The target is a gamma-glutamylcyclotransferase family protein from an Opitutae bacterium.

Target sequence: MTEDKYPAKVFVYGTLKRGGSNHDVMVRAGGKFLCEAKSVELRKLIVTHLPFLCDGHAPNGYQVEGEIFEIPDEHGLDKIDTLEGNGSFYQRRLDYFIELDAPNEHTAWVYYIIREMDGEPRKSF

Starting binder sequence: MSRLKKLVKKLKKKKITEDDQFEAAFLLYRAIQLKGIDLKEYSPEEVAKILGMSKDDWKVLLKAVKNQFKKDPIDNEELRELLNQ

Modelled complex:
Amino acid sequence: MTEDKYPAKVFVYGTLKRGGSNHDVMVRAGGKFLCEAKSVELRKLIVTHLPFLCDGHAPNGYQVEGEIFEIPDEHGLDKIDTLEGNGSFYQRRLDYFIELDAPNEHTAWVYYIIREMDGEPRKSF
Amino acid sequence: MSRLKKLVKKLKKKKITEDDQFEAAFLLYRAIQLKGIDLKEYSPEEVAKILGMSKDDWKVLLKAVKNQFKKDPIDNEELRELLNQ
Repeated sequence: MTEDKYPAKVFVYGTLKRGGSNHDVMVRAGGKFLCEAKSVELRKLIVTHLPFLCDGHAPNGYQVEGEIFEIPDEHGLDKIDTLEGNGSFYQRRLDYFIELDAPNEHTAWVYYIIREMDGEPRKSF
Repeated sequence: MSRLKKLVKKLKKKKITEDDQFEAAFLLYRAIQLKGIDLKEYSPEEVAKILGMSKDDWKVLLKAVKNQFKKDPIDNEELRELLNQ
């Protein structure tokens, strides 16, 4: 069924994580922490002043680590979209994640940077 | 020092990459959103004051953002409006 769009799962790998500098935005979005997770696929995470996750296949990348939050409604997701500049700077897409400490898999939204970034791939921010 | 101010310090040096220019555009965008700045109500100079940026730092930042848009325009009306002032 595709009719139940909320609560929406969002995987975050940067400043929106618990303890991150913008976690207050996640709280104001109504986000509830669900679990620690990593991407199922190998991805390129480039870290400069911020983390930039690239969406392409990355054989030299990592199962990128982060956190999944549940967002209760469209207004909450819009707040995250605005912070991330969805459509301009990042593009959110659905992807697959697995919990760090359990075999549980999740489909969650994740924000991919809209361009390729250069640098040393990292497992986490 | 905020991430935006740290990036501006790097932009004042001669080792500026294309990725730095993209990051400048995003960090400026994010700073505008986090401060709730309505770009229709404020001049670029007023935006700089709200963000706590000196005139020199602001000029450096805007040059990097303009270079990003010149090379590979970002589809973002808010930044486009700021740059066209």

All structures and binding outcomes here are computed predictions, not measurements.

Problem: With the starting binder as the template, is the predicted effect of A25K plus L82I on affinity enhancing, neutral or detrimental?

Solution: Detrimental. K25, in the binder's second helix, touches target F89 as alanine did, and binder position 82 stays off the interface. However, binder N76 loses target S88, and binder L79 loses target F89. A long, charged side chain may disturb this aromatic patch.

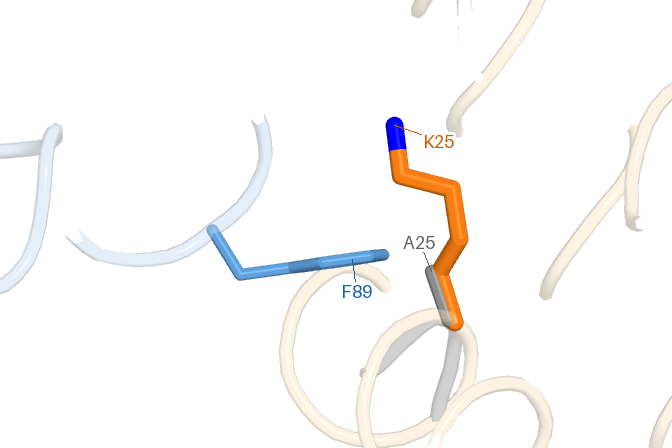
A25K beside target F89, with the old side chain gray, the new one orange and target residues blue. Each close-up shows one of several predicted models, with close polar atoms joined by dashes; the text follows the consensus of the predictions, so the two can differ.

Problem: Is the candidate with E23F and L27F predicted to improve on the template?

Solution: No, it is a step backward. Binder E23 hydrogen-bonds to target T48 and H49, whereas F23 can only rest against target T48, F52 and M117. Nearby, F27 keeps leucine's contact with target L50 and adds H49, while binder D19 loses target M117 and D118. The added bulk apparently cannot replace polar bonds.

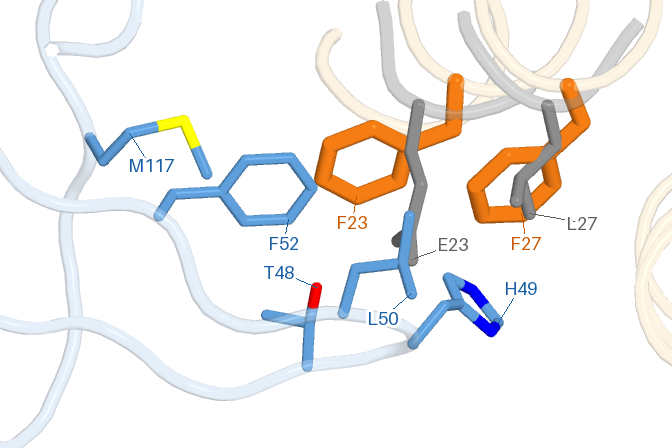
E23F and L27F with target T48, H49, L50, F52 and M117.

Problem: Do L7A, A25I and R30Q together enhance predicted binding?

Solution: Yes, and this candidate becomes the template. In the first helix, A7 largely withdraws from target H49 as binder K6 moves in. I25 offers target F89 a larger nonpolar surface, which may help. Q30 still bonds to the backbone of target L83 but gives up arginine's hydrogen bond to target T15 and salt bridge to E84, so those appear dispensable. No single mutation can be credited.

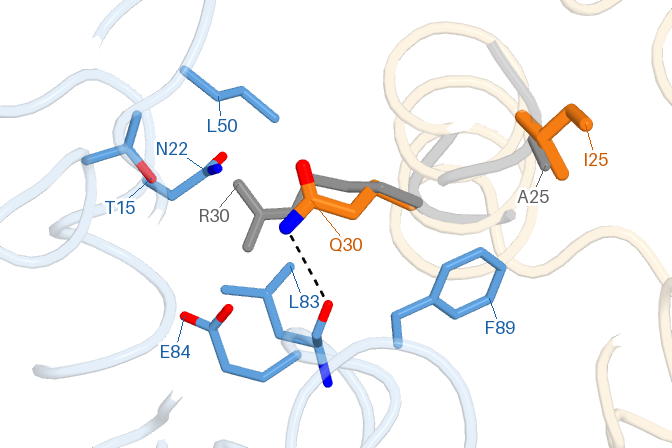
R30Q and A25I with target T15, L83, E84 and F89.

Problem: Would F26V with I74V hurt the binder's grip on the target?

Solution: Yes, binding is predicted to weaken. Binder F26, in the second helix, lies against target L50, E84, F89 and Y90, while the smaller valine reaches only L50 and F89. In a binder loop, V74 keeps target F89 but loses S88. Both mutations probably leave space unfilled.

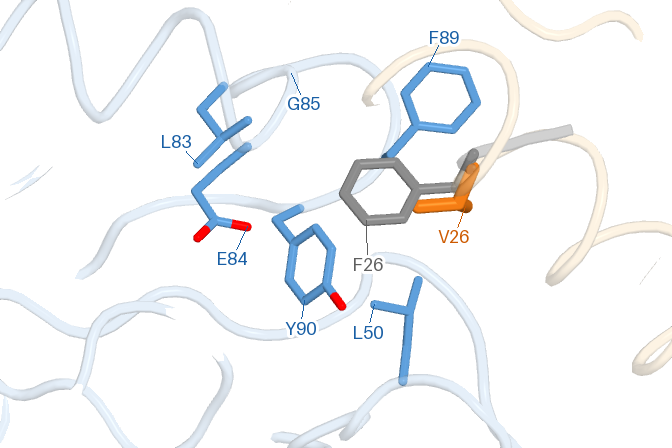
F26V with target L50, E84, F89 and Y90.

Problem: How would you classify the predicted effect of R3L plus I74V on affinity?

Solution: Detrimental. Near the binder's N-terminus, R3 hydrogen-bonds to target S21 and the H49 backbone and leans on H49 and L50. Leucine cannot make those bonds and only grazes the surface. V74 has no lasting target contact here, so either mutation could be responsible.

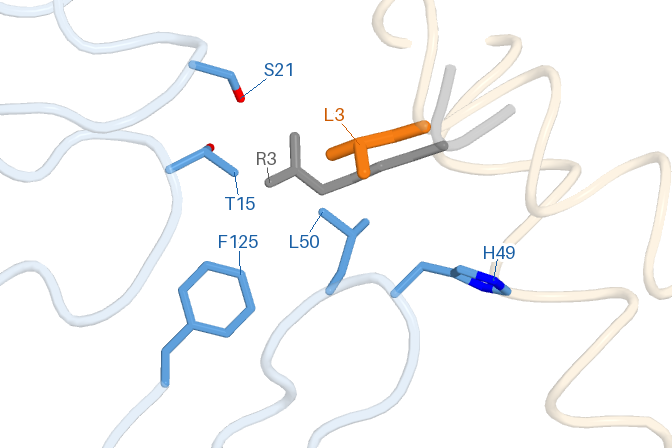
R3L with target S21, H49 and L50.

Problem: Is a candidate carrying K10D and Q33M expected to be an improvement?

Solution: Yes, and both mutations join the template. Binder K10 had no stable partner, but D10 hydrogen-bonds to target H49, a natural pairing of carboxylate and histidine. M33 lies against target T82 as glutamine did, and may better suit the threonine's methyl group. Their contributions cannot be separated.

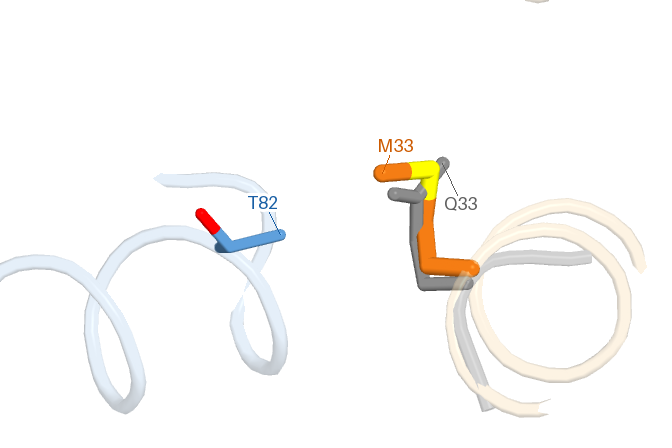
Q33M beside target T82.

Problem: Does E23D with M33Q enhance binding in the prediction?

Solution: No, it reduces binding. In the template, binder E23 bonds to target T48 and the backbone of H49 and L50. Aspartate, one carbon shorter, misses the L50 bond, and binder K6 loses target H49. Q33 still touches target T82. Shorter reach is a plausible cause, though reverting the methionine may also matter.

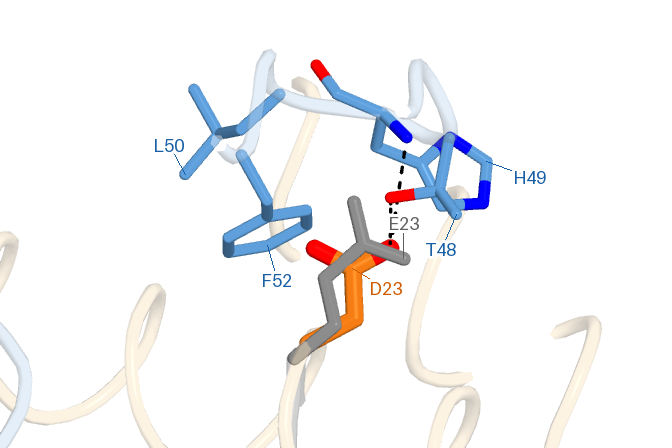
E23D with target T48, H49, L50 and F52.

Problem: Would E23D, Y29N and M33Q together loosen the binder's hold?

Solution: Yes, predicted binding is far weaker. D23 and Q33 behave as before, so the further drop points to Y29N. In the binder's second helix, Y29 covers target G85 and F89 and bonds to the T82 backbone. Asparagine retains only F89, and binder D75 loses its backbone bond to target S88.

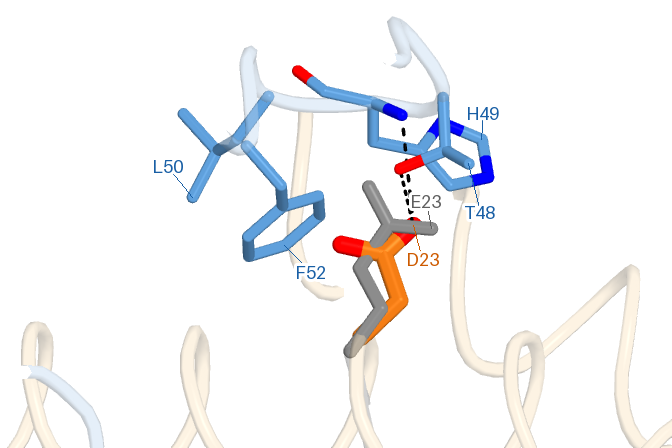
E23D with target T48, H49, L50 and F52.

Problem: Is Y29N with Q68I predicted to be enhancing, neutral or detrimental?

Solution: Strongly detrimental. Binder position 68, in the fourth helix, stays clear of the target. N29 again loses target T82 and G85, and the bond from binder D75 to target S88 again disappears. Tyrosine seems to supply both a broad ring and a hydroxyl at the distance needed.

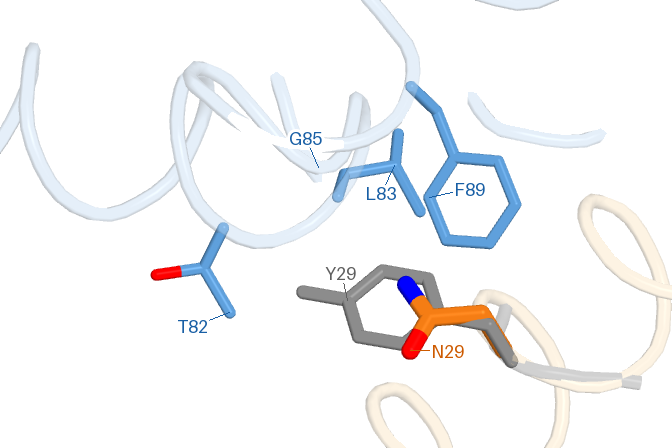
Y29N with target T82, G85 and F89.

Problem: Should we expect F26V with M33Q to improve on the template?

Solution: No, it is predicted to fall behind. Q33 keeps target T82, but V26 loses target E84 and Y90. As in the earlier F26V candidate, binder R3 slips off target L50 and binder Q30 loses its bond to the target L83 backbone. The ring may help position these other contacts.

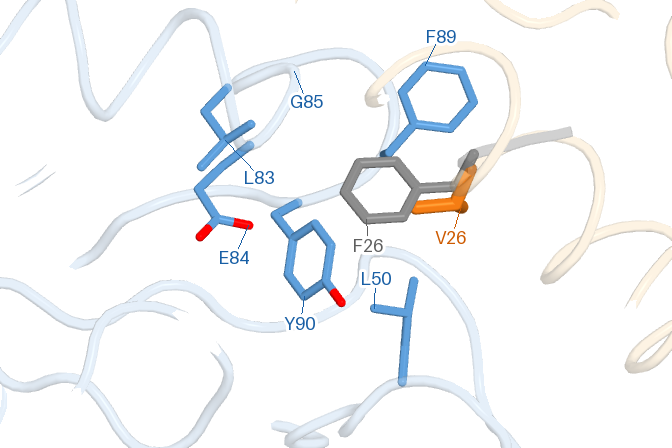
F26V with target L50, E84, F89 and Y90.

Problem: Does the candidate with E23D and I74V enhance predicted binding?

Solution: No, it reduces binding sharply. D23 keeps its bond to target T48 but loses those to the H49 and L50 backbone, while V74 loses target S88. Shortening side chains at separate patches may compound the damage, although the contacts do not fully explain so large a drop.

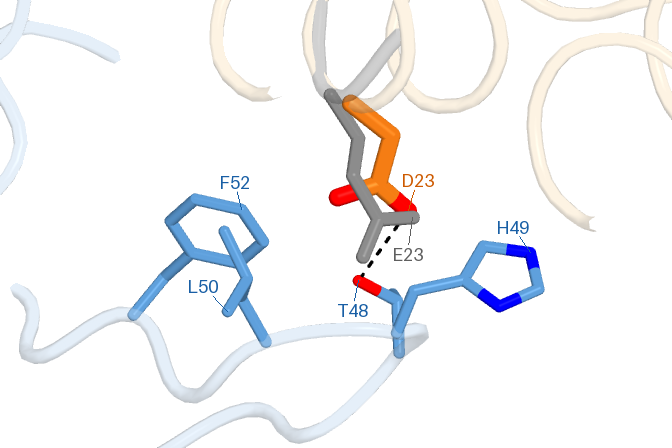
E23D with target T48, H49, L50 and F52.

Problem: Would pairing E23D with F26V hurt the binder's grip?

Solution: Yes, weaker binding is expected. D23 misses the target L50 backbone, V26 misses target E84 and Y90, and binder R3 loses target S21 and L50. Binder F22 picks up target F52, but such gains apparently do not compensate.

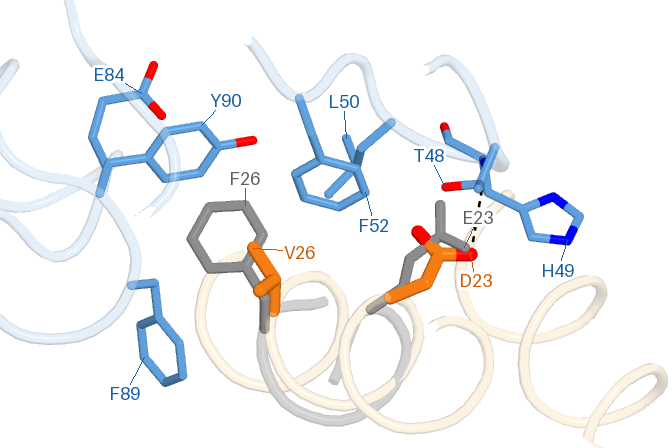
E23D and F26V with target T48, H49, L50, F52, E84, F89 and Y90.

Problem: How would you classify the predicted effect of R3L, K66R and D72N together?

Solution: Detrimental. Binder positions 66 and 72 make no lasting target contact before or after mutation. L3 again forfeits arginine's bonds to target S21 and H49, making it the likeliest cause.

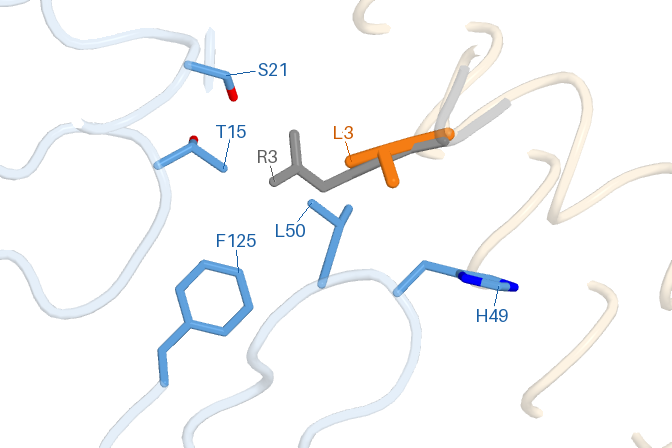
R3L with target S21, H49 and L50.

Problem: Is the combination of E23D, F26V and R80D a predicted improvement?

Solution: No, it is a step backward. D23 again falls short of the target L50 backbone, and V26 of target E84 and Y90. Binder position 80, in the fifth helix, stays off the interface, and reversing its charge brings no evident rescue.

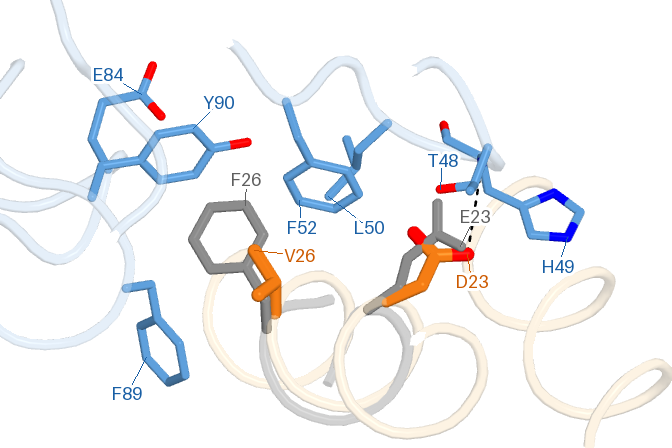
E23D and F26V with target T48, H49, L50, F52, E84, F89 and Y90.

Problem: Do D19E and F22A strengthen modelled binding?

Solution: No, they weaken it greatly. Early in the binder's second helix, E19 loses aspartate's salt bridge to target R115 while staying near the like-charged target D118. A22 keeps target R115 but loses the ring's contacts with target F89 and I113. Either the charge pairing or the nonpolar packing could account for the drop.

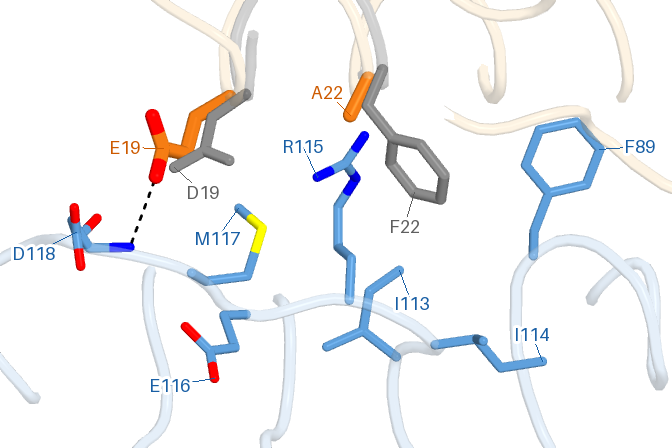
D19E and F22A with target F89, I113, R115, M117 and D118.

Problem: Would E78V with L79I hurt the binder's grip?

Solution: No, predicted binding holds about steady, and the template stays as it is. In the fifth helix, position 78 does not engage the target, and I79 meets target F89 as leucine did. A nonpolar side chain of the same size seems to serve equally well.

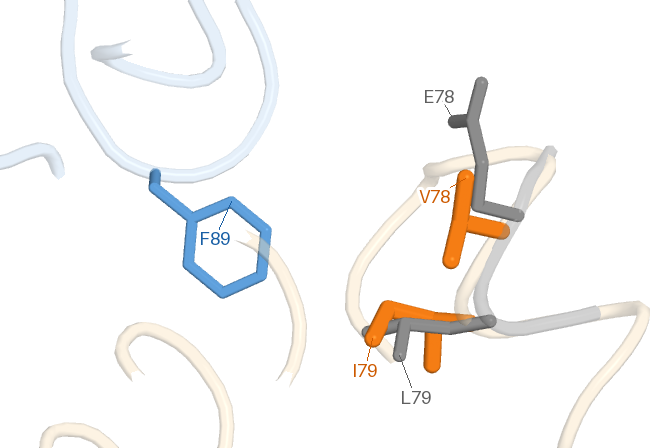
L79I and E78V, with target F89.

Problem: Is the predicted effect of F22I plus I74V enhancing, neutral or detrimental?

Solution: Detrimental. Like alanine, I22 keeps target R115 but loses F89 and I113, while V74 only brushes target S88 and F89. Being nonpolar seems insufficient at binder position 22 without the ring's reach, though I74V may share the blame.

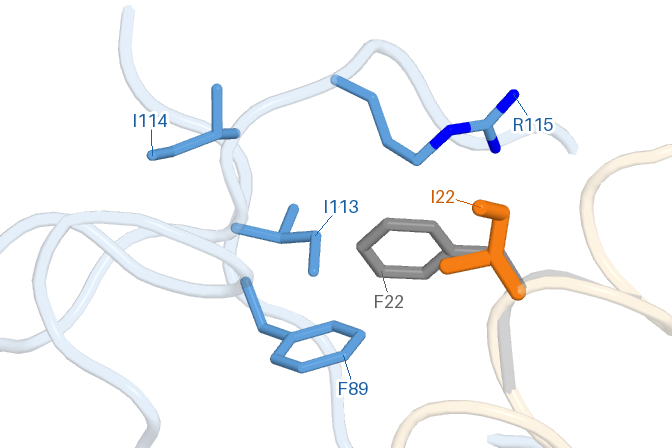
F22I with target F89, I113 and R115.

Problem: Is the candidate with F26W and M33L expected to improve on the template?

Solution: No, it is predicted to be far worse. W26 keeps phenylalanine's partners and adds target F52, and L33 adds target L83 to T82. These contacts do not explain the result. The larger ring or the branched leucine may fit awkwardly.

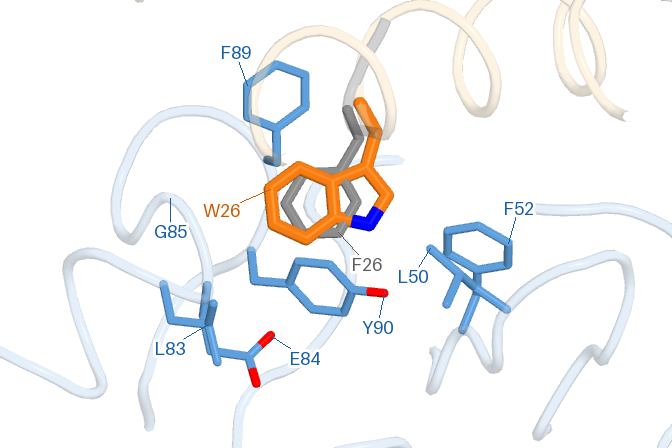
F26W with target L50, F52, E84, F89 and Y90.

The best design carries L7A, K10D, A25I, R30Q and Q33M. It is predicted to bind better than the starting binder, with a confidently modelled interface.

Final binder sequence: MSRLKKAVKDLKKKKITEDDQFEAIFLLYQAIMLKGIDLKEYSPEEVAKILGMSKDDWKVLLKAVKNQFKKDPIDNEELRELLNQ

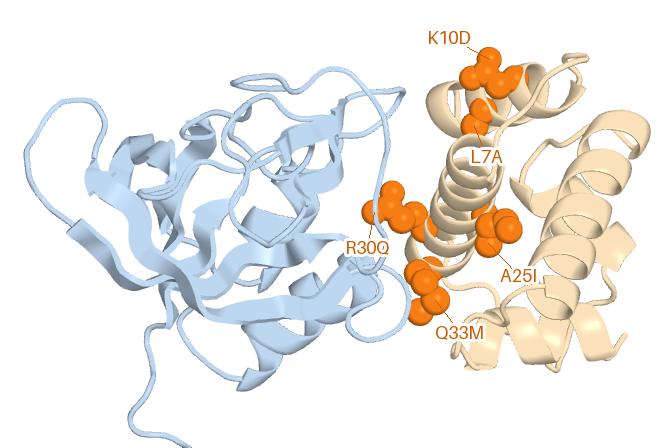
The whole final complex, with the target pale blue, the binder pale orange and side chains that differ from the start as orange spheres.

Although the mutations were tested in groups, the predictions favor a consistent pattern. Around target F89, they favor aromatic rings on the binder's second helix: F22 reaching target I113, F26 spanning target L50 to Y90, and Y29 bonding to the target T82 backbone. Nonpolar binder residues complete this patch, with isoleucine at 25 and 74 and leucine or isoleucine at 79.

Around target H49, they favor polar side chains on the binder: arginine at 3, aspartate at 10 and glutamate at 23. Binder D19 pairs with target R115, M33 rests on target T82, and a neutral glutamine suffices at binder position 30.

The predictions argue against shrinking the aromatic residues, shortening E23 or I74, making R3 or E23 nonpolar, and probably placing lysine at 25. They also caution against adding bulk just to gain contacts, as with F26W plus M33L.